# Mutations in a nanobody against a Bradyrhizobium gene transfer agent family protein

Target, a gene transfer agent family protein from Bradyrhizobium: MSEVDPCARTITWGEQTYGLNLNYPWVRRVLSYRGINGKPPASLLLGFETGAYSIDDIERILELGLIGSGMSERDADKLLDQHVRGAPVAANAAVAADVLMALYVGKPDDARA

Starting nanobody, numbered sequentially along the chain: QVQLVESGGGLVQAGGSLRLSCVVSGSFSGTIFMGWYRQAPGKQRELVAAIFSKGYRAYVDSVKGRFTISKDNAKKTVYLQMNSLKPEDTADYFCNLFRLSDGFSSVWGQGTQVTVSS

Structure prediction before any mutation:
Amino acid sequence: MSEVDPCARTITWGEQTYGLNLNYPWVRRVLSYRGINGKPPASLLLGFETGAYSIDDIERILELGLIGSGMSERDADKLLDQHVRGAPVAANAAVAADVLMALYVGKPDDARA
Amino acid sequence: QVQLVESGGGLVQAGGSLRLSCVVSGSFSGTIFMGWYRQAPGKQRELVAAIFSKGYRAYVDSVKGRFTISKDNAKKTVYLQMNSLKPEDTADYFCNLFRLSDGFSSVWGQGTQVTVSS
Repeated sequence: MSEVDPCARTITWGEQTYGLNLNYPWVRRVLSYRGINGKPPASLLLGFETGAYSIDDIERILELGLIGSGMSERDADKLLDQHVRGAPVAANAAVAADVLMALYVGKPDDARA
Repeated sequence: QVQLVESGGGLVQAGGSLRLSCVVSGSFSGTIFMGWYRQAPGKQRELVAAIFSKGYRAYVDSVKGRFTISKDNAKKTVYLQMNSLKPEDTADYFCNLFRLSDGFSSVWGQGTQVTVSS
């Protein structure tokens, strides 16, 4: 059994499930210096409450999540082309919000309480 | 503070239906979204369905067309209607509430087991 980063999440497209993780050191550095399309991650999280996020924001979150889970940039880009670009937004937006949330609050502590 | 209690799980034959309920005690204010997640043995907890504060609903591909998320604000309850259940839907199902109140926070329930036999 491998230990899983508390920030790890998944996305399923079709019958395939992929890992997402924004807590990888290189990804955290990108988020710190550049944000997500120039937005601080916290600001974008608040945007999900009001609907204030763009399609580009969703793409970038999922891209960074895939890379942070160990995928190459090239393979991540292919998956985005296949499943995100040109697809309805809502399902991808929900997962993007989930993985971004994970960066701030992690996984539940007291599941066994 | 805020607590979530799931119910409605159980043992069901493939093709059957279950309705999960998640009752929220405490304040709803600042809710960004609520979601249903599931965790099969040896696997990571994964999002199944979500409902955003503005009412948008979203589902992962594996359950689209079979599962429906909804909420009743008066009862402070979020539901997951699960139809056409398959053995691969077998998991512990958890409700999550993600909010901004005094900082970002996430609240999880204890889970409810769904077992789908073939």

All structures and outcomes described here were computed, and none was measured in an assay.

## Isoleucine 32 to threonine and lysine 54 to arginine

Mutating isoleucine 32 to threonine in CDR1 and lysine 54 to arginine in CDR2 gave a poorer predicted binder than the starting nanobody, which remained the template. Neither could be placed reliably on the target, so contacts offered no explanation.

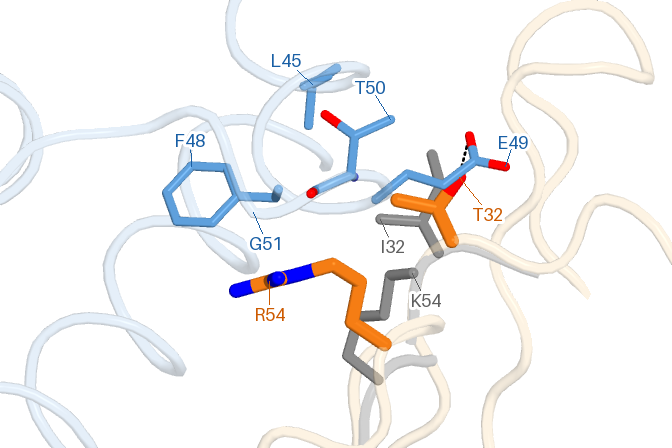
Binder Ile32 to threonine and Lys54 to arginine, with old side chains gray, new ones orange, and target Leu45 and Phe48 to Gly51 blue. Dashes in these pictures mark polar contacts in a single prediction; the text counts only contacts that most of the models share.

## Serine 105 to valine

The design with serine 105 mutated to valine in CDR3 was inferior by the score. Its position on the target was as uncertain as the template's, leaving the cause unknown.

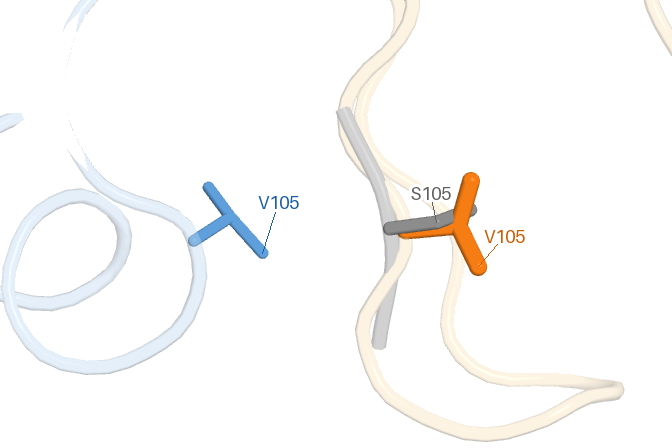
Binder Ser105 to valine, beside target Val105.

## Phenylalanine 33 to serine

Changing phenylalanine 33 to serine in CDR1 was predicted to be damaging. A large aromatic group gave way to a small polar one, but there was no dependable model of either complex to interpret.

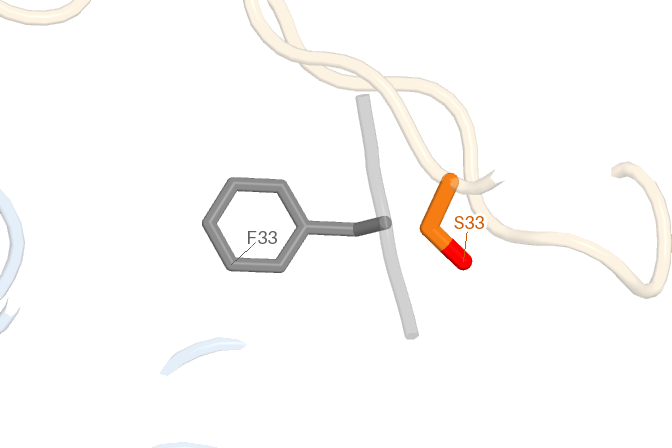
Binder Phe33 to serine, with the old binder laid onto the new pose and no target residue near enough to draw.

## Tyrosine 59 to histidine

With tyrosine 59 mutated to histidine in CDR2, the modelled interface improved, and this design became the template. The nanobody now adopted a credible binding orientation. His59 only grazed target Ala91, too little contact to explain the gain.

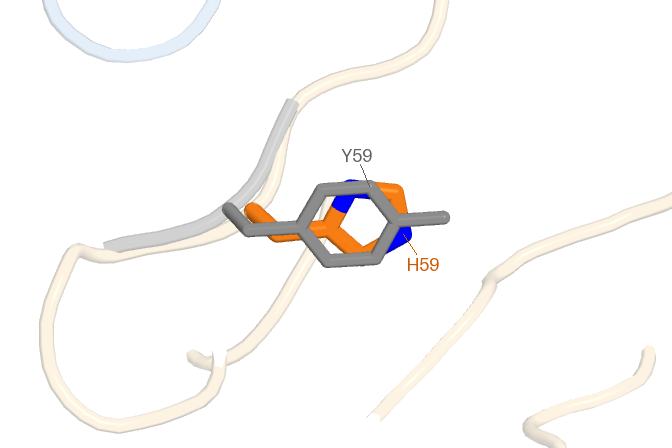
Binder Tyr59 to histidine, with no target residue near enough to draw.

## Phenylalanine 33 to leucine

Phenylalanine 33 to leucine was inferior to the new template by the score. The CDR1 ring had rested against target Ala97 and Met101, whereas the leucine design had no reliable placement. Hydrophobic character alone appeared insufficient, perhaps because this helical surface needed a broad, flat side chain.

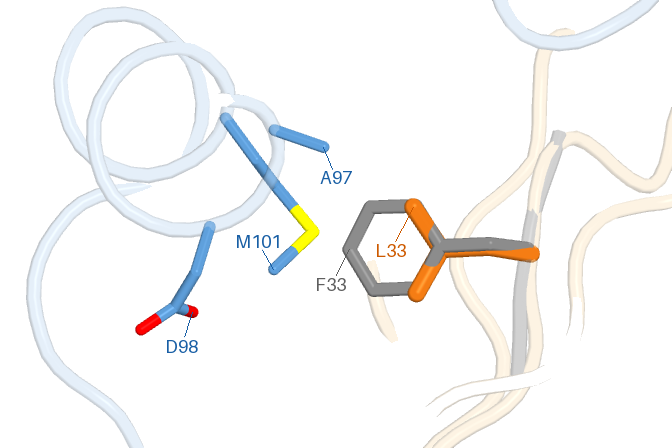
Binder Phe33 to leucine, near target Ala97, Asp98 and Met101.

## Lysine 54 to serine and leucine 100 to methionine

Together, lysine 54 to serine in CDR2 and leucine 100 to methionine in CDR3 were predicted to be tolerated, with no clear change, and the template was kept. Lys54 had lain against target Thr50, while the shorter serine only brushed target Glu49. Met100 preserved the leucine's contact with target Leu46, consistent with either nonpolar chain serving there.

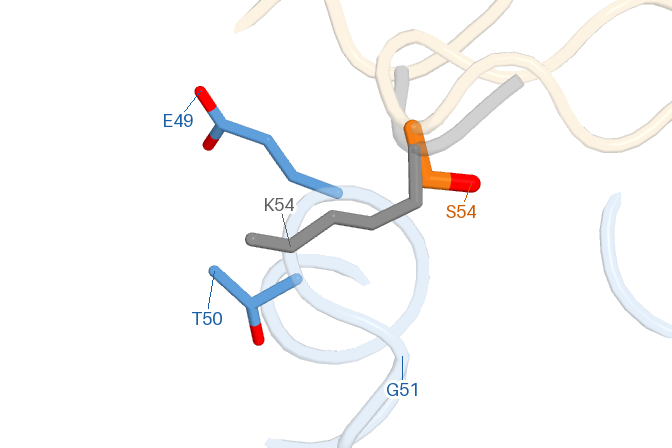
Binder Lys54 to serine, near target Glu49, Thr50 and Gly51.

## Alanine 58 to phenylalanine

The modelled interface deteriorated when alanine 58 in CDR2 became phenylalanine. The alanine had sat against target Ala90, and the mutant's orientation was uncertain. Two alanines can approach closely, so the ring may have found no room.

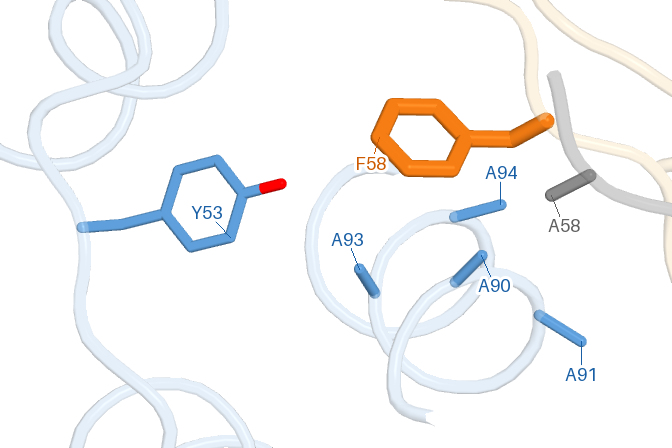
Binder Ala58 to phenylalanine, near target Tyr53, Ala90, Ala91, Ala93 and Ala94.

## Isoleucine 32 to lysine

Isoleucine 32 to lysine produced a poorer predicted binder. In the template, this CDR1 residue contacted target Phe48 and Glu49; with lysine, no trustworthy complex emerged. Although lysine could in principle pair with the glutamate, nonpolar packing probably mattered more, in keeping with the earlier design containing threonine.

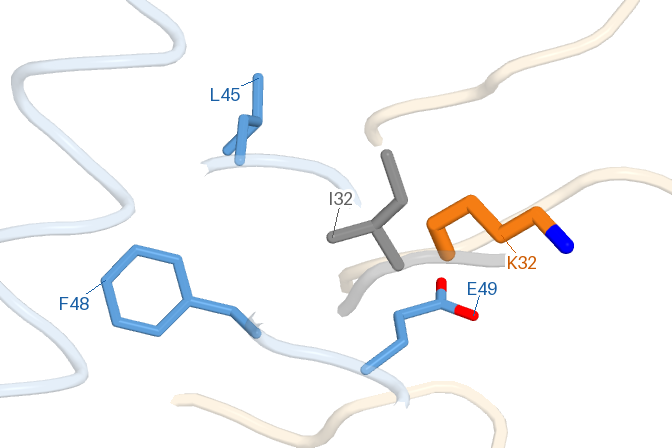
Binder Ile32 to lysine, near target Leu45, Phe48 and Glu49.

## Phenylalanine 52 to lysine and phenylalanine 104 to isoleucine

Combining phenylalanine 52 to lysine in CDR2 with phenylalanine 104 to isoleucine in CDR3 was predicted to be severely damaging. Binder Phe52 had covered target Phe48, Ala94 and Ala97, and binder Phe104 had covered target Ala42, Leu45, Leu46 and Tyr104. The mutant lacked a dependable orientation. A charge on the first hydrophobic patch or a smaller side chain on the second could each have been responsible.

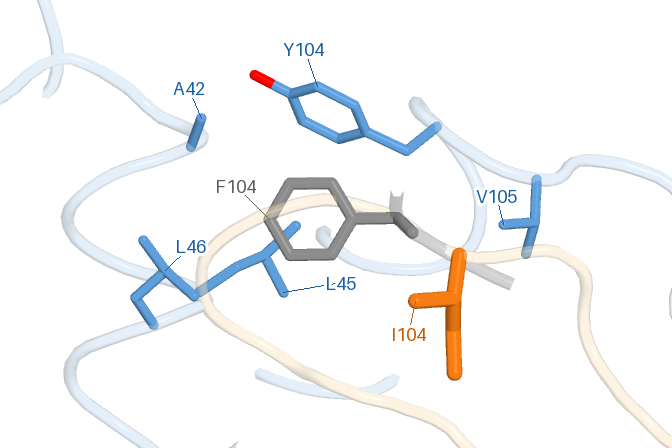
Binder Phe104 to isoleucine, with the variant laid onto the earlier design's pose, near target Ala42, Leu45, Leu46, Tyr104 and Val105.

## Phenylalanine 104 to leucine

Phenylalanine 104 to leucine, made alone, was far inferior by the score. The ring's packing against target Ala42, Leu45, Leu46 and Tyr104 gave way to an uncertain complex. This isolated the position's importance and suggested that an aliphatic side chain could not fill the patch as the ring did.

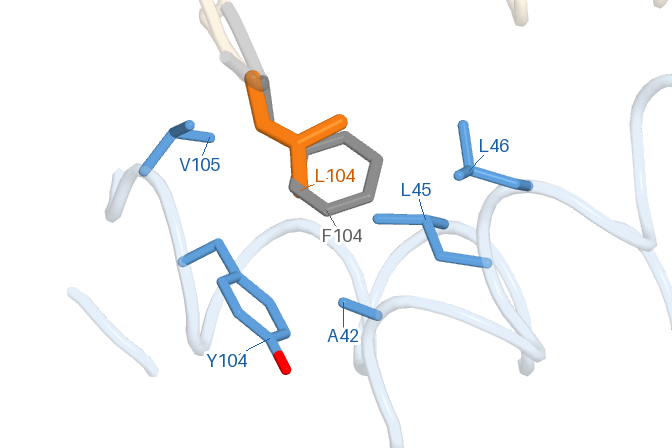
Binder Phe104 to leucine, near target Ala42, Leu45, Leu46, Tyr104 and Val105.

## Phenylalanine 98 to leucine

Mutating phenylalanine 98 to leucine in CDR3 gave a much poorer predicted binder. The ring had contacted target Leu45 and Met101, and without it the nanobody could not be positioned with confidence. Leucine may have been too small to pack fully across these two helical residues.

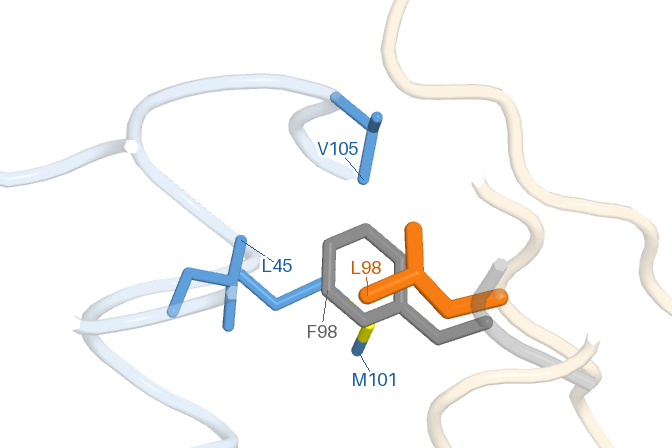
Binder Phe98 to leucine, near target Leu45, Met101 and Val105.

## Lysine 54 to serine and serine 106 to alanine

With lysine 54 mutated to serine in CDR2 and serine 106 to alanine in CDR3, the modelled interface deteriorated and lost its defined orientation. Lys54 had contacted target Thr50, and Ser106 had lightly touched target Met101 and Val105. Because Ser54 was tolerated alongside Met100, the alanine was the likelier cause, although it was never tested alone.

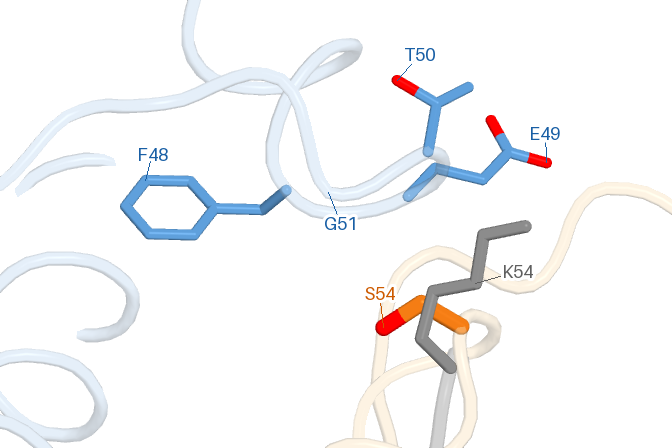
Binder Lys54 to serine, near target Phe48, Glu49, Thr50 and Gly51.

## Tyrosine 56 to asparagine

Tyrosine 56 to asparagine in CDR2 was predicted to be advantageous and was carried forward with His59 in a new template. The tyrosine had made no consistent target contact, and the asparagine only skimmed target Tyr53. These contacts did not account for the improvement.

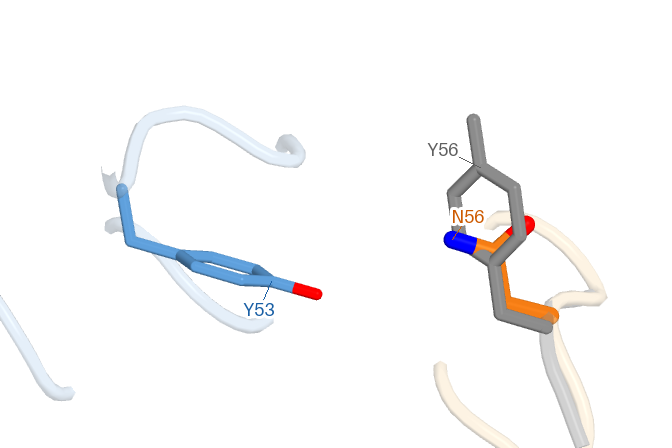
Binder Tyr56 to asparagine, beside target Tyr53.

## Serine 53 to glycine and serine 105 to glutamate

The design combining serine 53 to glycine in CDR2 with serine 105 to glutamate in CDR3 was far superior by the score and became the template. Ser53 had packed against target Glu49 and hydrogen-bonded to its backbone. In the mutant, Gly53 and Lys54 both bonded to that backbone through their own main chains, and binder Ile32 gained contact with target Leu46. Binder Glu105, like the serine before it, had only marginal contact with target Val105. Glycine may have let CDR2 settle closer, but the two mutations were not separated.

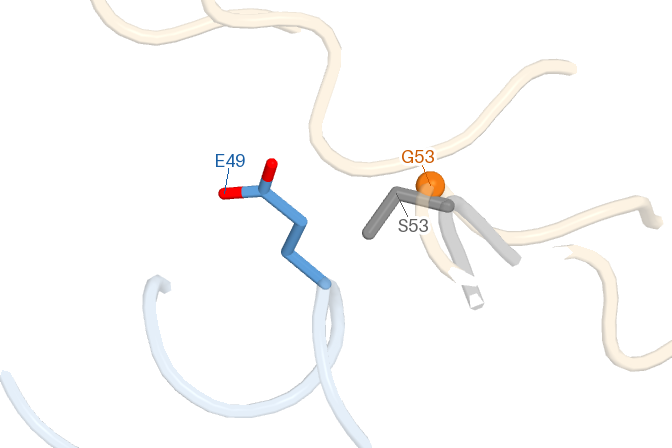
Binder Ser53 to glycine, beside target Glu49.

## Phenylalanine 33 to valine and glycine 53 to lysine

Phenylalanine 33 to valine in CDR1, paired with glycine 53 to lysine in CDR2, made the modelled interface deteriorate sharply. Val33 still reached target Met101 but no longer Ala97. Lys53 lay against target Glu49, yet the main-chain hydrogen bonds from binder positions 53 and 54 disappeared, as did the contact between binder Phe52 and target Ala94. The smaller residue at 33 and the bulkier one at 53 may both have contributed.

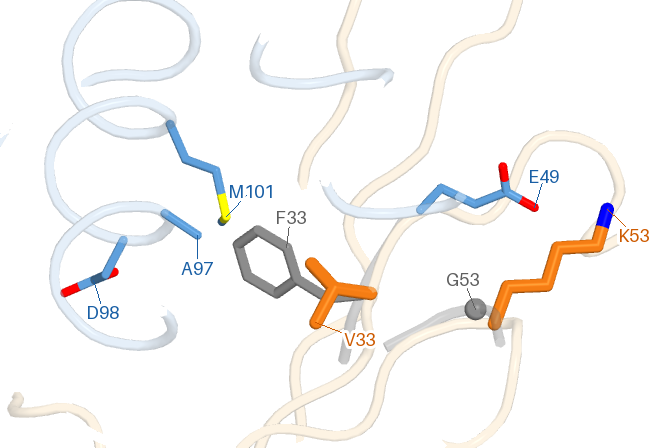
Binder Phe33 to valine and Gly53 to lysine, near target Glu49, Ala97, Asp98 and Met101.

## Lysine 54 to glutamine and phenylalanine 98 to leucine

Lysine 54 to glutamine in CDR2 with phenylalanine 98 to leucine in CDR3 yielded a far poorer predicted binder. Gln54 kept the main-chain bond to target Glu49 and the packing against target Thr50, and added a hydrogen bond to the Thr50 backbone. Leu98 retained target Leu45 and Met101 but lost Val105. Since Leu98 alone had been very damaging in an earlier template, it was the probable cause.

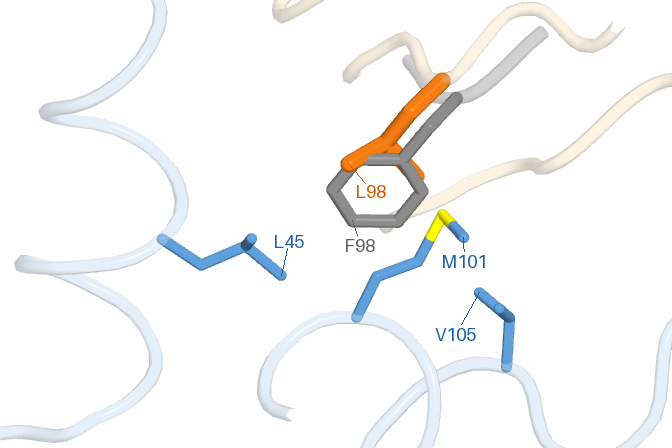
Binder Phe98 to leucine, near target Leu45, Met101 and Val105.

## The final design and the target's preferences

The best design carried serine 53 to glycine, tyrosine 56 to asparagine, tyrosine 59 to histidine and serine 105 to glutamate. It was far superior to the start by the score, and its interface was predicted with confidence.

Final sequence: QVQLVESGGGLVQAGGSLRLSCVVSGSFSGTIFMGWYRQAPGKQRELVAAIFGKGNRAHVDSVKGRFTISKDNAKKTVYLQMNSLKPEDTADYFCNLFRLSDGFESVWGQGTQVTVSS

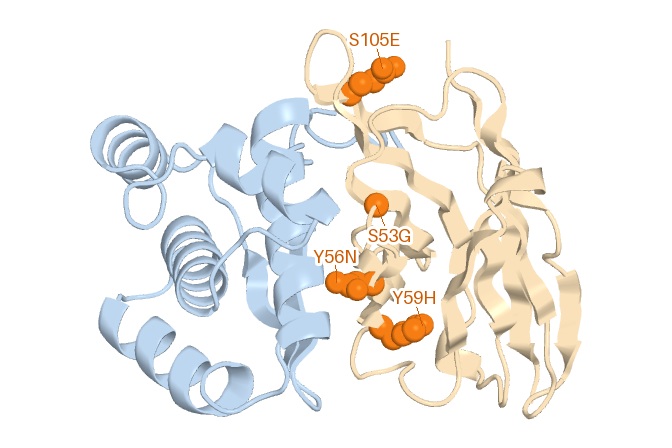
The final complex, with the target pale blue, the binder pale orange and the side chains that differ from the start as orange spheres.

The binder's framework also contributed in this model. Tyr37 hydrogen-bonded to target Asp98, Arg45 formed a salt bridge with target Asp109, and Leu47 lay against target Ala94, Val95 and Asp98. None of these positions was mutated, so their importance was untested.

Overall, the predictions favored aromatic cover for the target's hydrophobic helical surface: binder Phe104 against Ala42, Leu45 and Tyr104, binder Phe98 against Leu45, Met101 and Val105, and binder Phe33 against Ala97 and Met101. Binder Phe52, against Phe48 and Ala94, fitted the pattern but was never changed alone. Around these rings, they favored nonpolar residues at binder positions 32 and 100, a small one at 58 and, less certainly, glycine at 53, with the CDR2 main chain bonded to target Glu49. His59 and Asn56 were preferred to tyrosines for reasons the contacts did not reveal. The changes they disfavored were shrinking the central phenylalanines, even to leucine, placing lysine against the hydrophobic surface, and adding bulk where CDR2 approached the target closely.